# Editing a minibinder against an SCP2 domain-containing protein

The target is an SCP2 domain-containing protein from Paracoccaceae.

Target sequence: MSAILEHAVARLSQKIAKFDGVIKFSIIDEGEILLDQKGVRIEGGPSQATLTASADVFEKILLSELNAMTAYMSGKLQINGDMSVVMRLARALSA

Starting binder sequence: NSNLKKDVKKFKKIMKKYLPNPKKLRKKVFELVEKIKDEETIEKMLNYALDKYKKNKDPAIQGVIAYLYSLLSDEKGEKFEKKYEEIA

This is the structural model for those sequences.
């Protein structure tokens, strides 16, 4: 079990408990985290959108040191799938 | 803003030229927009991108919309989210 994944789940859970959609966070060299209506957990599987980045990039995003869409535009964050779901996630995290 | 028309015109040229190359499109849009703090300029760019997306549902345009939307205050963002939902 990756300590990086466990810390990421804990940090993300503090920002958002549940989500009306299925988002997968793929942390390069570490593993996958799933966010849905059941919450945040270390789990792979199907998703409506997958966000891929290094652990460092995700940490900066969660600490509000880097805007996620800025990271996407600059190539530090990869987004595959339904961008509309990602836009809803971004709004949920800013609330 | 003395540069509003210039920035919007440049954005439109970037969107027309680089749409076939999504990675280059993202880089060029980012380089132009990252220094813009004026919400009116961002709103005009967003209106253009939404109109293009209505005509061509290209995922690359969708990404630009998401980026521009992320730069707006909550009040302005809610307006454009509704417009996006009508198109998408």
């Amino acid at each position: 079990m990756s300590a990086i994944l466990e810390h990421a789940v804990a940090r993300l859970s503090q920002k958002i408990a549940k989500f009306d959609g299925v988002i997968k966070f793929s942390i390069i060299d570490e593993g996958e985290i799933l966010l849905d209506q059941k919450g945040v957990r270390i789990e792979g599987g199907p998703s409506q959108a997958t966000l891929t980045a290094s652990a460092d990039v995700f940490e900066k995003i969660l600490l509000s040191e880097l805007n996620a869409m800025t990271a996407y535009m600059s190539g530090k964050l990869q987004i595959n799938g339904d961008m509309s779901v990602v836009m809803r996630l971004a709004r949920a995290l800013s609330a | 803003n003395s540069n509003l028309k210039k920035d919007v015109k440049k954005f439109k040229k970037i969107m027309k030229k680089y749409l076939p190359n999504p990675k280059k499109l993202r880089k060029k849009v980012f380089e132009l927009v990252e220094k813009i703090k004026d919400e009116e300029t961002i709103e005009k760019m967003l209106n253009y991108a939404l109109d293009k997306y209505k005509k061509n549902k290209d995922p690359a345009i969708q990404g630009v919309i998401a980026y521009l939307y992320s730069l707006l205050s909550d009040e302005k963002g809610e307006k454009f989210e509704k417009k996006y939902e009508e198109i998408a």

All structures and outcomes here are predicted by a model, and none has been measured in an experiment.

## Step 1: F30H + Q62S

With F30H + Q62S, predicted binding is about the same, and the starting sequence remains the working design. On binder helix 2, F30 lies against the target's T70, M73 and S74, whereas histidine reaches only M73. On helix 4, serine keeps Q62's contact with target M83 but drops its hydrogen bond to target S84. Binder A66 also loses touch with target M69, and binder Y67 with target T70. These contacts appear dispensable in this combination.

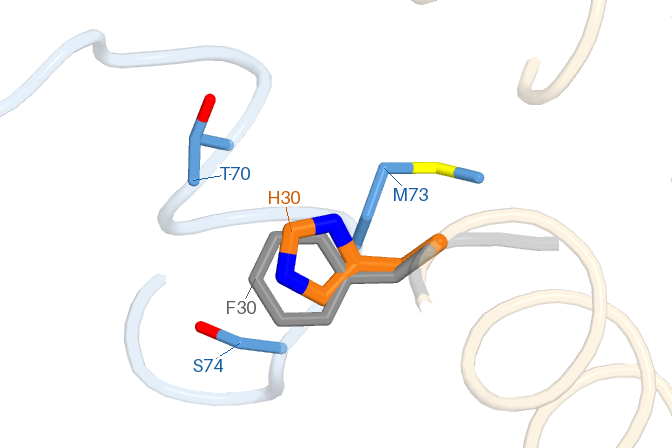
F30H beside target T70, M73 and S74, with the old side chain in gray, the new one in orange and target residues in blue. Here and below, any dashes link polar atoms that lie close in one sampled model; the text follows the consensus of the predictions, so the two can differ.

## Step 2: Y84E

Y84E is predicted to bind worse and is set aside. The tyrosine, on binder helix 5, hydrogen-bonds to target S84 and rests against target M87, while glutamate makes no lasting contact. New contacts elsewhere, including hydrogen bonds from binder R26 to target Y72 and binder S70 to target N67, do not compensate. A charged group is probably a poor substitute for a ring beside a greasy methionine.

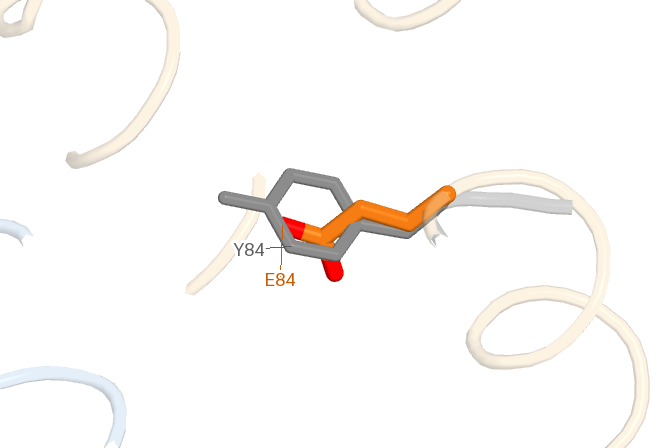
Y84E, with the old binder laid onto the new pose and no target residue near enough to draw.

## Step 3: R26Q + F30K

Computed binding goes down with R26Q + F30K, so neither edit is kept. Binder R26 lies along target Y72 and M73, and F30 covers target T70, M73 and S74. Each replacement touches only M73, and a new salt bridge between binder D74 and target R91 does not offset the change. Thinner coverage by helix 2 may be the cause, though the edits cannot be judged separately.

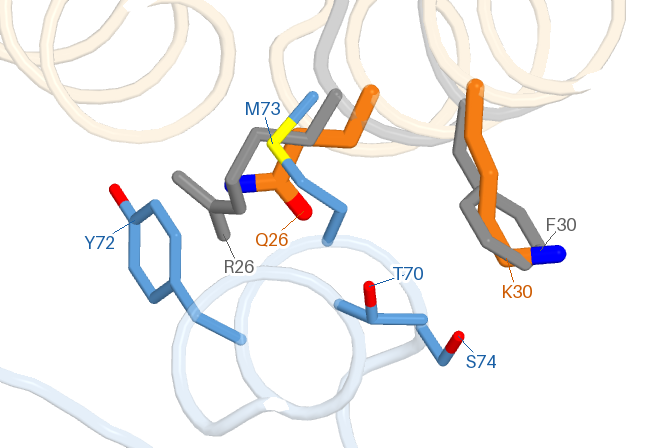
R26Q and F30K with target T70, Y72, M73 and S74.

## Step 4: L46I + K79R

The pair L46I + K79R ranks worse than the working design and is dropped. Neither binder position, 46 on helix 3 or 79 on helix 5, holds a steady contact with the target before or after. The contacts do not explain this result.

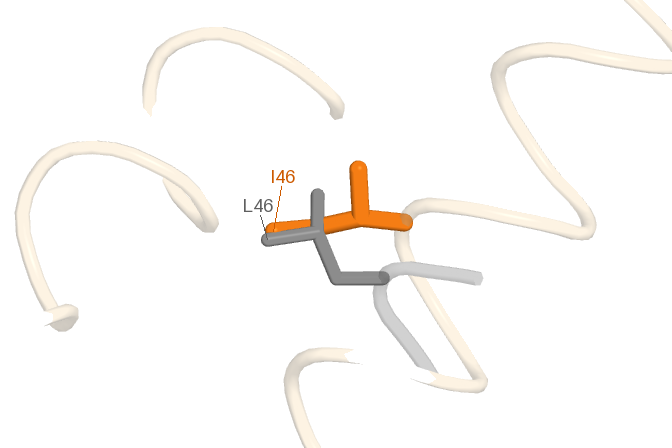
L46I, with no target residue close enough to show.

## Step 5: E78K

E78K leaves computed binding essentially level, and the working design is unchanged. Binder E78, on helix 5, leans on target R91 and forms a salt bridge with it, while lysine has no stable partner. Since even a charge reversal is tolerated, this bridge probably contributes little. Exposed ion pairs often do, because water competes for both charges.

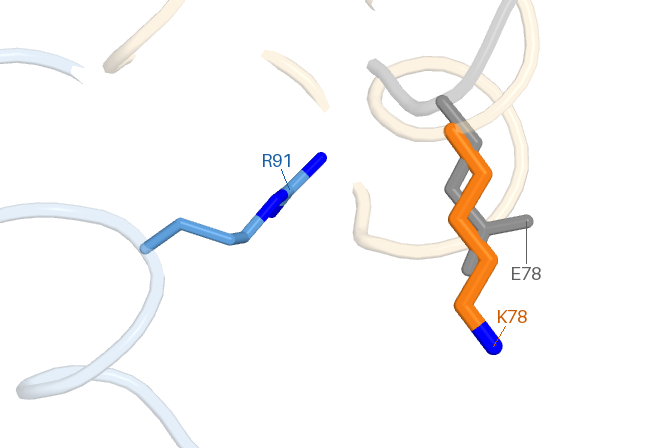
E78K with target R91.

## Step 6: G63F + E81F

Predicted binding is weaker for G63F + E81F, which is not carried forward. Binder G63, on helix 4, only grazes target M69, Y72, M73 and M83, and phenylalanine there settles against Y72. On helix 5, F81 gives up glutamate's salt bridge to target R91 and meets target M87 and R88 instead. Binder S70 gains a hydrogen bond to target N67, while binder Y67 loses target T70. One of the rigid rings may fit awkwardly, but this step cannot say which.

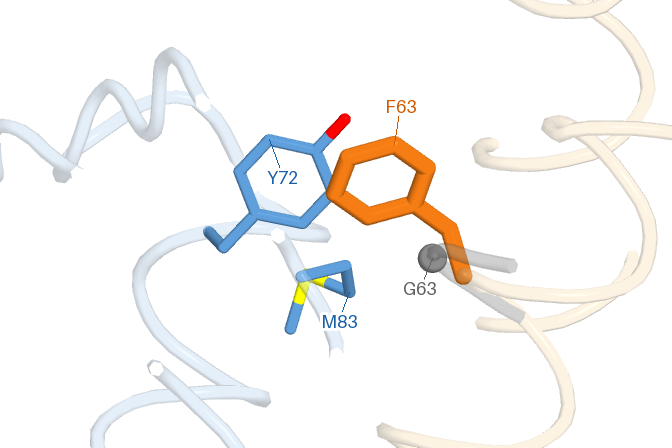
G63F with target Y72 and M83.

## Step 7: S70G + Y84L

S70G + Y84L ranks about level with the working design, which stays in place. Glycine removes the contact of binder S70 with target M69. Leucine at binder position 84 loses the hydrogen bond to target S84 and only brushes M87. Meanwhile, binder R26 gains a hydrogen bond to target Y72, binder Q62 reaches target M87, and binder E85 replaces E81 in a salt bridge with target R91. These shifts may balance the losses, and uncharged leucine may suit this spot better than glutamate.

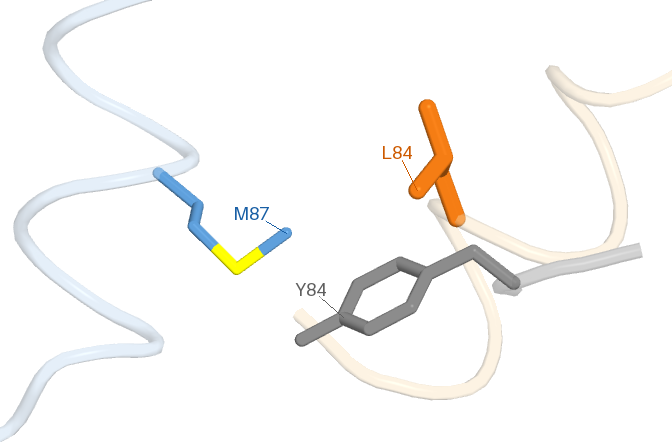
Y84L with target M87, the old binder laid onto the new pose.

## Step 8: Y67E + E78Q

By the model, Y67E + E78Q is far less likely to bind, and it is discarded. Binder Y67, on helix 4, lies across target M69, T70 and M73, and binder E78 pairs with target R91. The variant cannot be placed reliably, so its contacts are unknown. Because position 78 tolerated lysine, suspicion falls on replacing the tyrosine with a charge next to methionines.

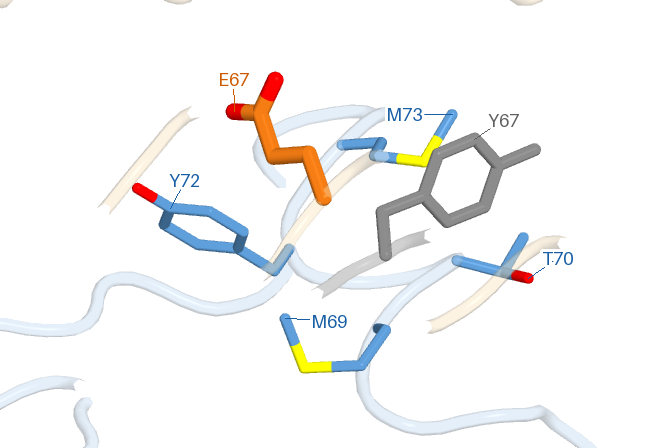
Y67E with target M69, T70, Y72 and M73.

## Step 9: Q62E + G63D

Computed binding goes up with Q62E + G63D, and this becomes the working design. Binder E62 stays against target M83, without glutamine's hydrogen bond to S84. Where glycine scarcely reached the target, D63 now touches Y72 and hydrogen-bonds to it. Binder S70 also gains a hydrogen bond to target N67, while binder Y84 loses its own to target S84. A carboxylate is a good acceptor for a tyrosine hydroxyl, which makes D63 a plausible contributor, but the credit belongs to the pair.

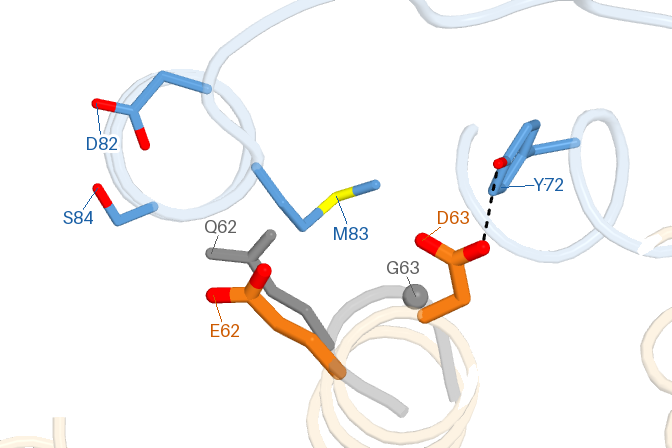
Q62E and G63D with target Y72, D82, M83 and S84.

## Step 10: R26L + F30H

R26L + F30H is predicted to bind far worse and is not adopted. The edits replace binder R26, which lies along target Y72 and M73, and F30, which covers target T70, M73 and S74. No trustworthy pose emerges. Histidine was tolerated in step 1, in a different background, so the likelier problem is losing the arginine or changing both residues together.

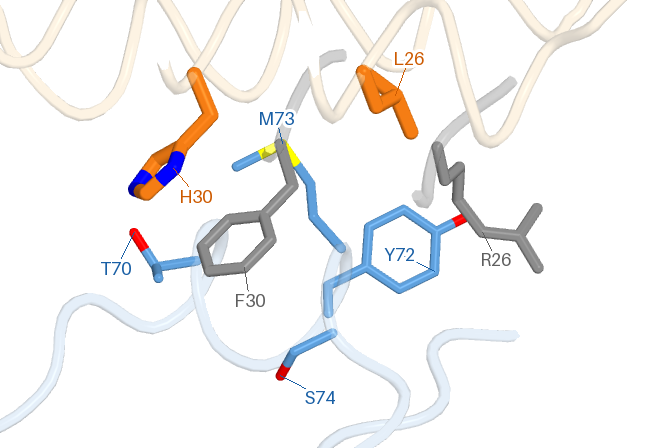
R26L and F30H with target T70, Y72, M73 and S74.

## Step 11: L46A + F80I

With L46A + F80I, predicted binding is stronger, and both edits join the working design. Binder positions 46 and 80, on helices 3 and 5, have no sustained target contact in either version, so the contacts offer no explanation. Smaller side chains might let the binder's helices settle differently, but that is conjecture.

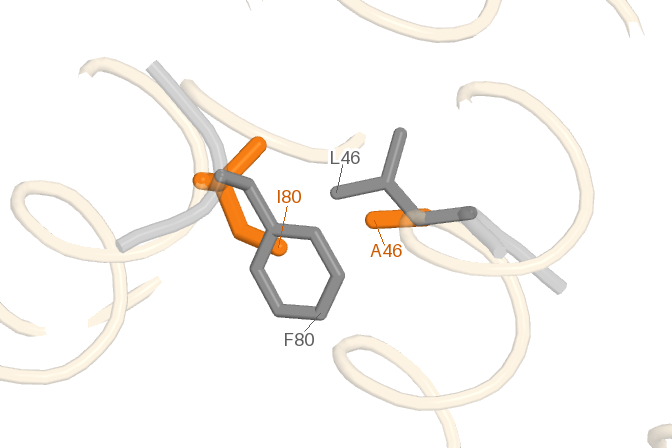
L46A and F80I, with no target residue within drawing range.

## Step 12: F30E + A66L

Computed binding falls steeply with F30E + A66L, and the working design stands. Binder A66, on helix 4, nestles among target M69, M83 and M87, while F30 covers target T70, M73 and S74. The model finds no dependable pose for the variant. Leucine may crowd the methionines, glutamate may be unwelcome beside M73, or both.

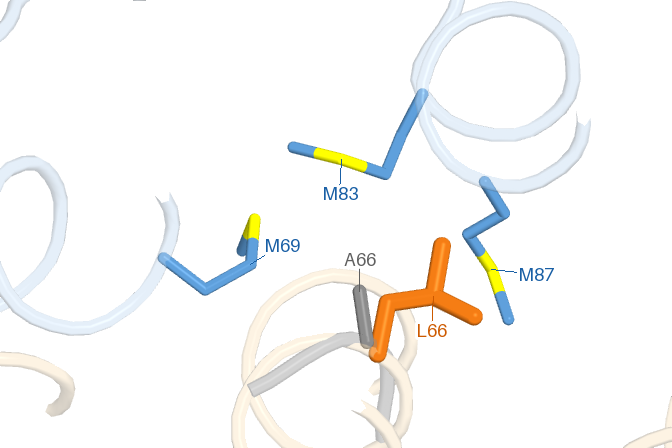
A66L with target M69, M83 and M87, the variant laid onto the earlier design's pose.

## Step 13: Y84D

Y84D ranks far worse and is left behind. In the working design, binder Y84 rests against target S84 and M87, and with aspartate the placement of the binder becomes uncertain. Both acidic replacements have now hurt, whereas leucine was tolerated alongside S70G. This suggests that nonpolar character matters more here than the tyrosine's hydroxyl.

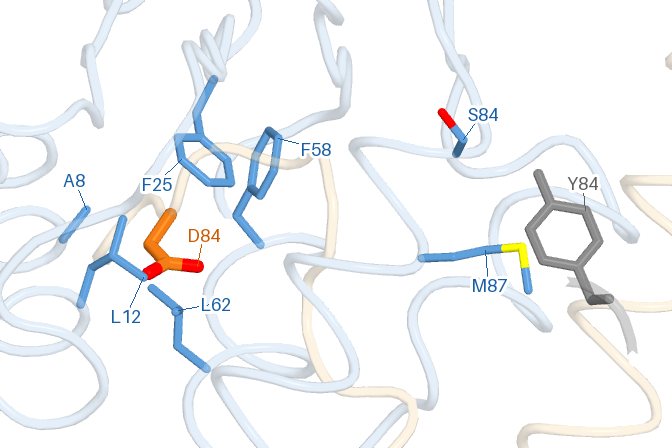
Y84D laid onto the earlier design's pose, with target A8, L12, F25, F58, L62, S84 and M87.

## Step 14: Y67T

For Y67T, predicted binding is much weaker, so the tyrosine stays. Threonine at binder position 67 still touches target M69 and M73 but no longer T70. This single edit shows how much the prediction depends on Y67. A broad aromatic face pairs well with methionine's polarizable sulfur and flexible chain, and a short branched residue probably covers too little of them.

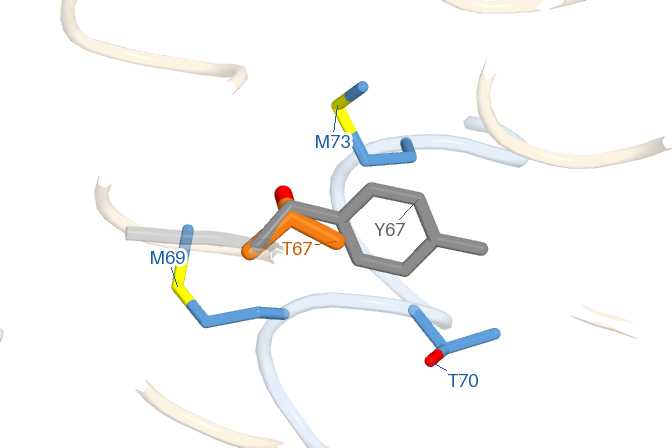
Y67T with target M69, T70 and M73.

## Step 15: D63V + Y67V

The model finds D63V + Y67V much less likely to bind, and it is rejected. Valine cannot make the side-chain hydrogen bond from binder D63 to target Y72, and it is much smaller than the Y67 ring that spans target M69, T70 and M73. The pose is too uncertain to read. Along with step 14, this hints that position 67 needs size as well as hydrophobicity, though losing D63 may also matter.

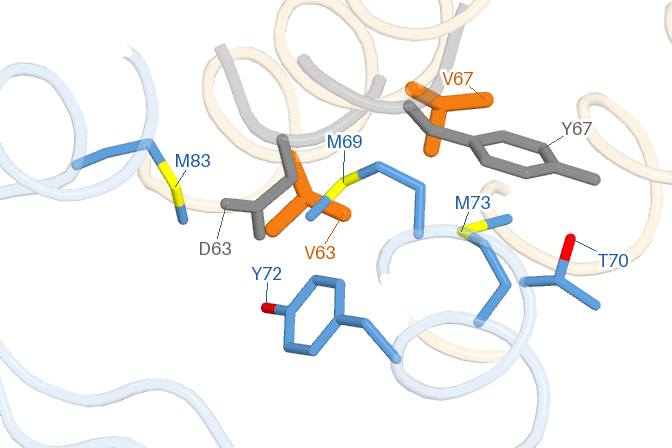
D63V and Y67V with target M69, T70, Y72, M73 and M83.

## Step 16: A66T + S70T

A66T + S70T is predicted to bind worse and is not retained. Binder T66 meets the same target residues as alanine: M69, M83 and M87. Threonine at binder position 70 keeps the contact with target M69 and a hydrogen bond to target N67, but the backbone hydrogen bond to N67 disappears. Branched side chains may hold helix 4 slightly off the target, and either edit could be responsible.

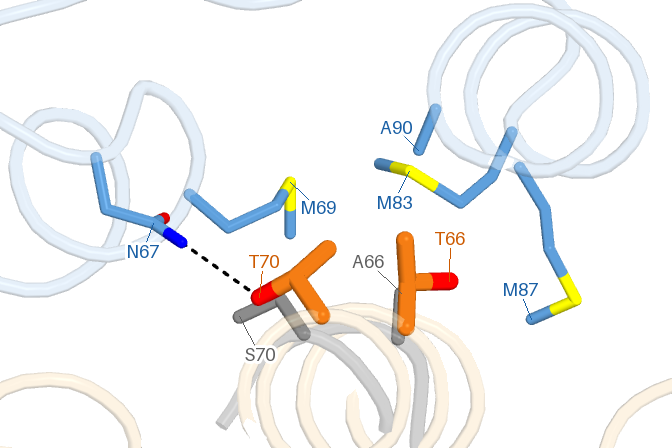
A66T and S70T with target N67, M69, M83, M87 and A90.

## Step 17: A66M

Computed binding drops sharply with A66M, so alanine remains. Methionine at binder position 66 touches target M69, M83 and M87, just as alanine does, so the list of partners does not explain the loss. Every variant with a larger residue here has fared worse, which suggests there is room for little more than a methyl group.

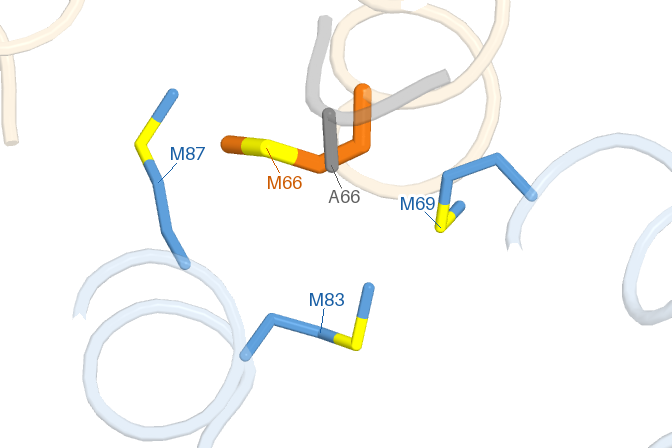
A66M with target M69, M83 and M87.

## Step 18: E81M

E81M is predicted to bind better and enters the working design. Binder E81 forms a salt bridge with target R91, whereas methionine lies against both M87 and R91, and binder E78 picks up a salt bridge to that arginine. The flexible side chain probably extends the nonpolar contact while R91 keeps an acidic partner. Phenylalanine here, in step 6, was more rigid and came with G63F, so the two results need not conflict.

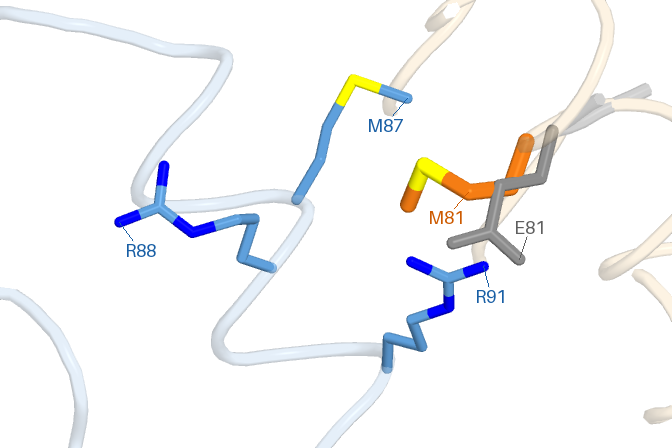
E81M with target M87, R88 and R91.

## The resulting design

The best design overall carries L46A + Q62E + G63D + F80I + E81M. It ranks far better than the start, and its interface is predicted with confidence.

Final binder sequence: NSNLKKDVKKFKKIMKKYLPNPKKLRKKVFELVEKIKDEETIEKMANYALDKYKKNKDPAIEDVIAYLYSLLSDEKGEKIMKKYEEIA

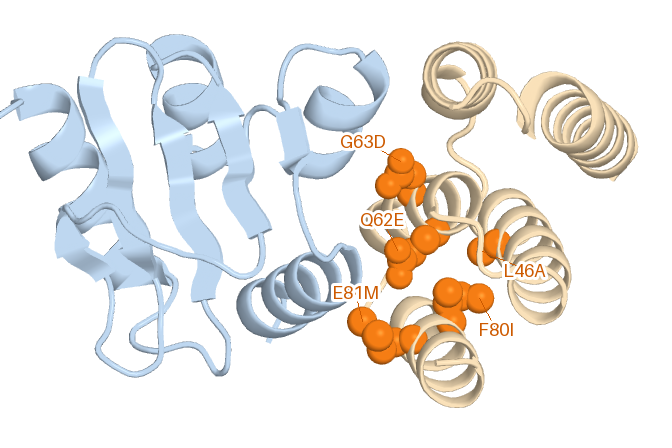
The whole final complex, with the target in pale blue, the binder in pale orange and the side chains that differ from the start as orange spheres.

## What this target wants from a binder

The predictions favor a close fit to the target's methionine-rich surface of M69, M73, M83 and M87. Binder helix 4 carries the center, with a small alanine at 66 and a large aromatic tyrosine at 67. Around them, the favored design has binder E62 against target M83, binder D63 hydrogen-bonded to target Y72, binder Y69 against target M87 and binder S70 hydrogen-bonded to target N67.

On binder helix 2, R26, V29 and F30 cover target M73 and its neighbors, and the predictions favor leaving R26 and F30 in place, although histidine at 30 was tolerated in one pairing. On helix 5, they favor methionine at 81 and tyrosine, or possibly another large uncharged residue, at 84, both against target M87. Binder E78 and E85 pair with target R91, though the E78 bridge seemed expendable when tested. Away from the interface, L46A + F80I is favored for reasons the contacts do not reveal.

The changes to avoid, by these predictions, are added bulk at binder position 66, a small or acidic residue at 67, an acid at 84, and replacing R26 and F30 together.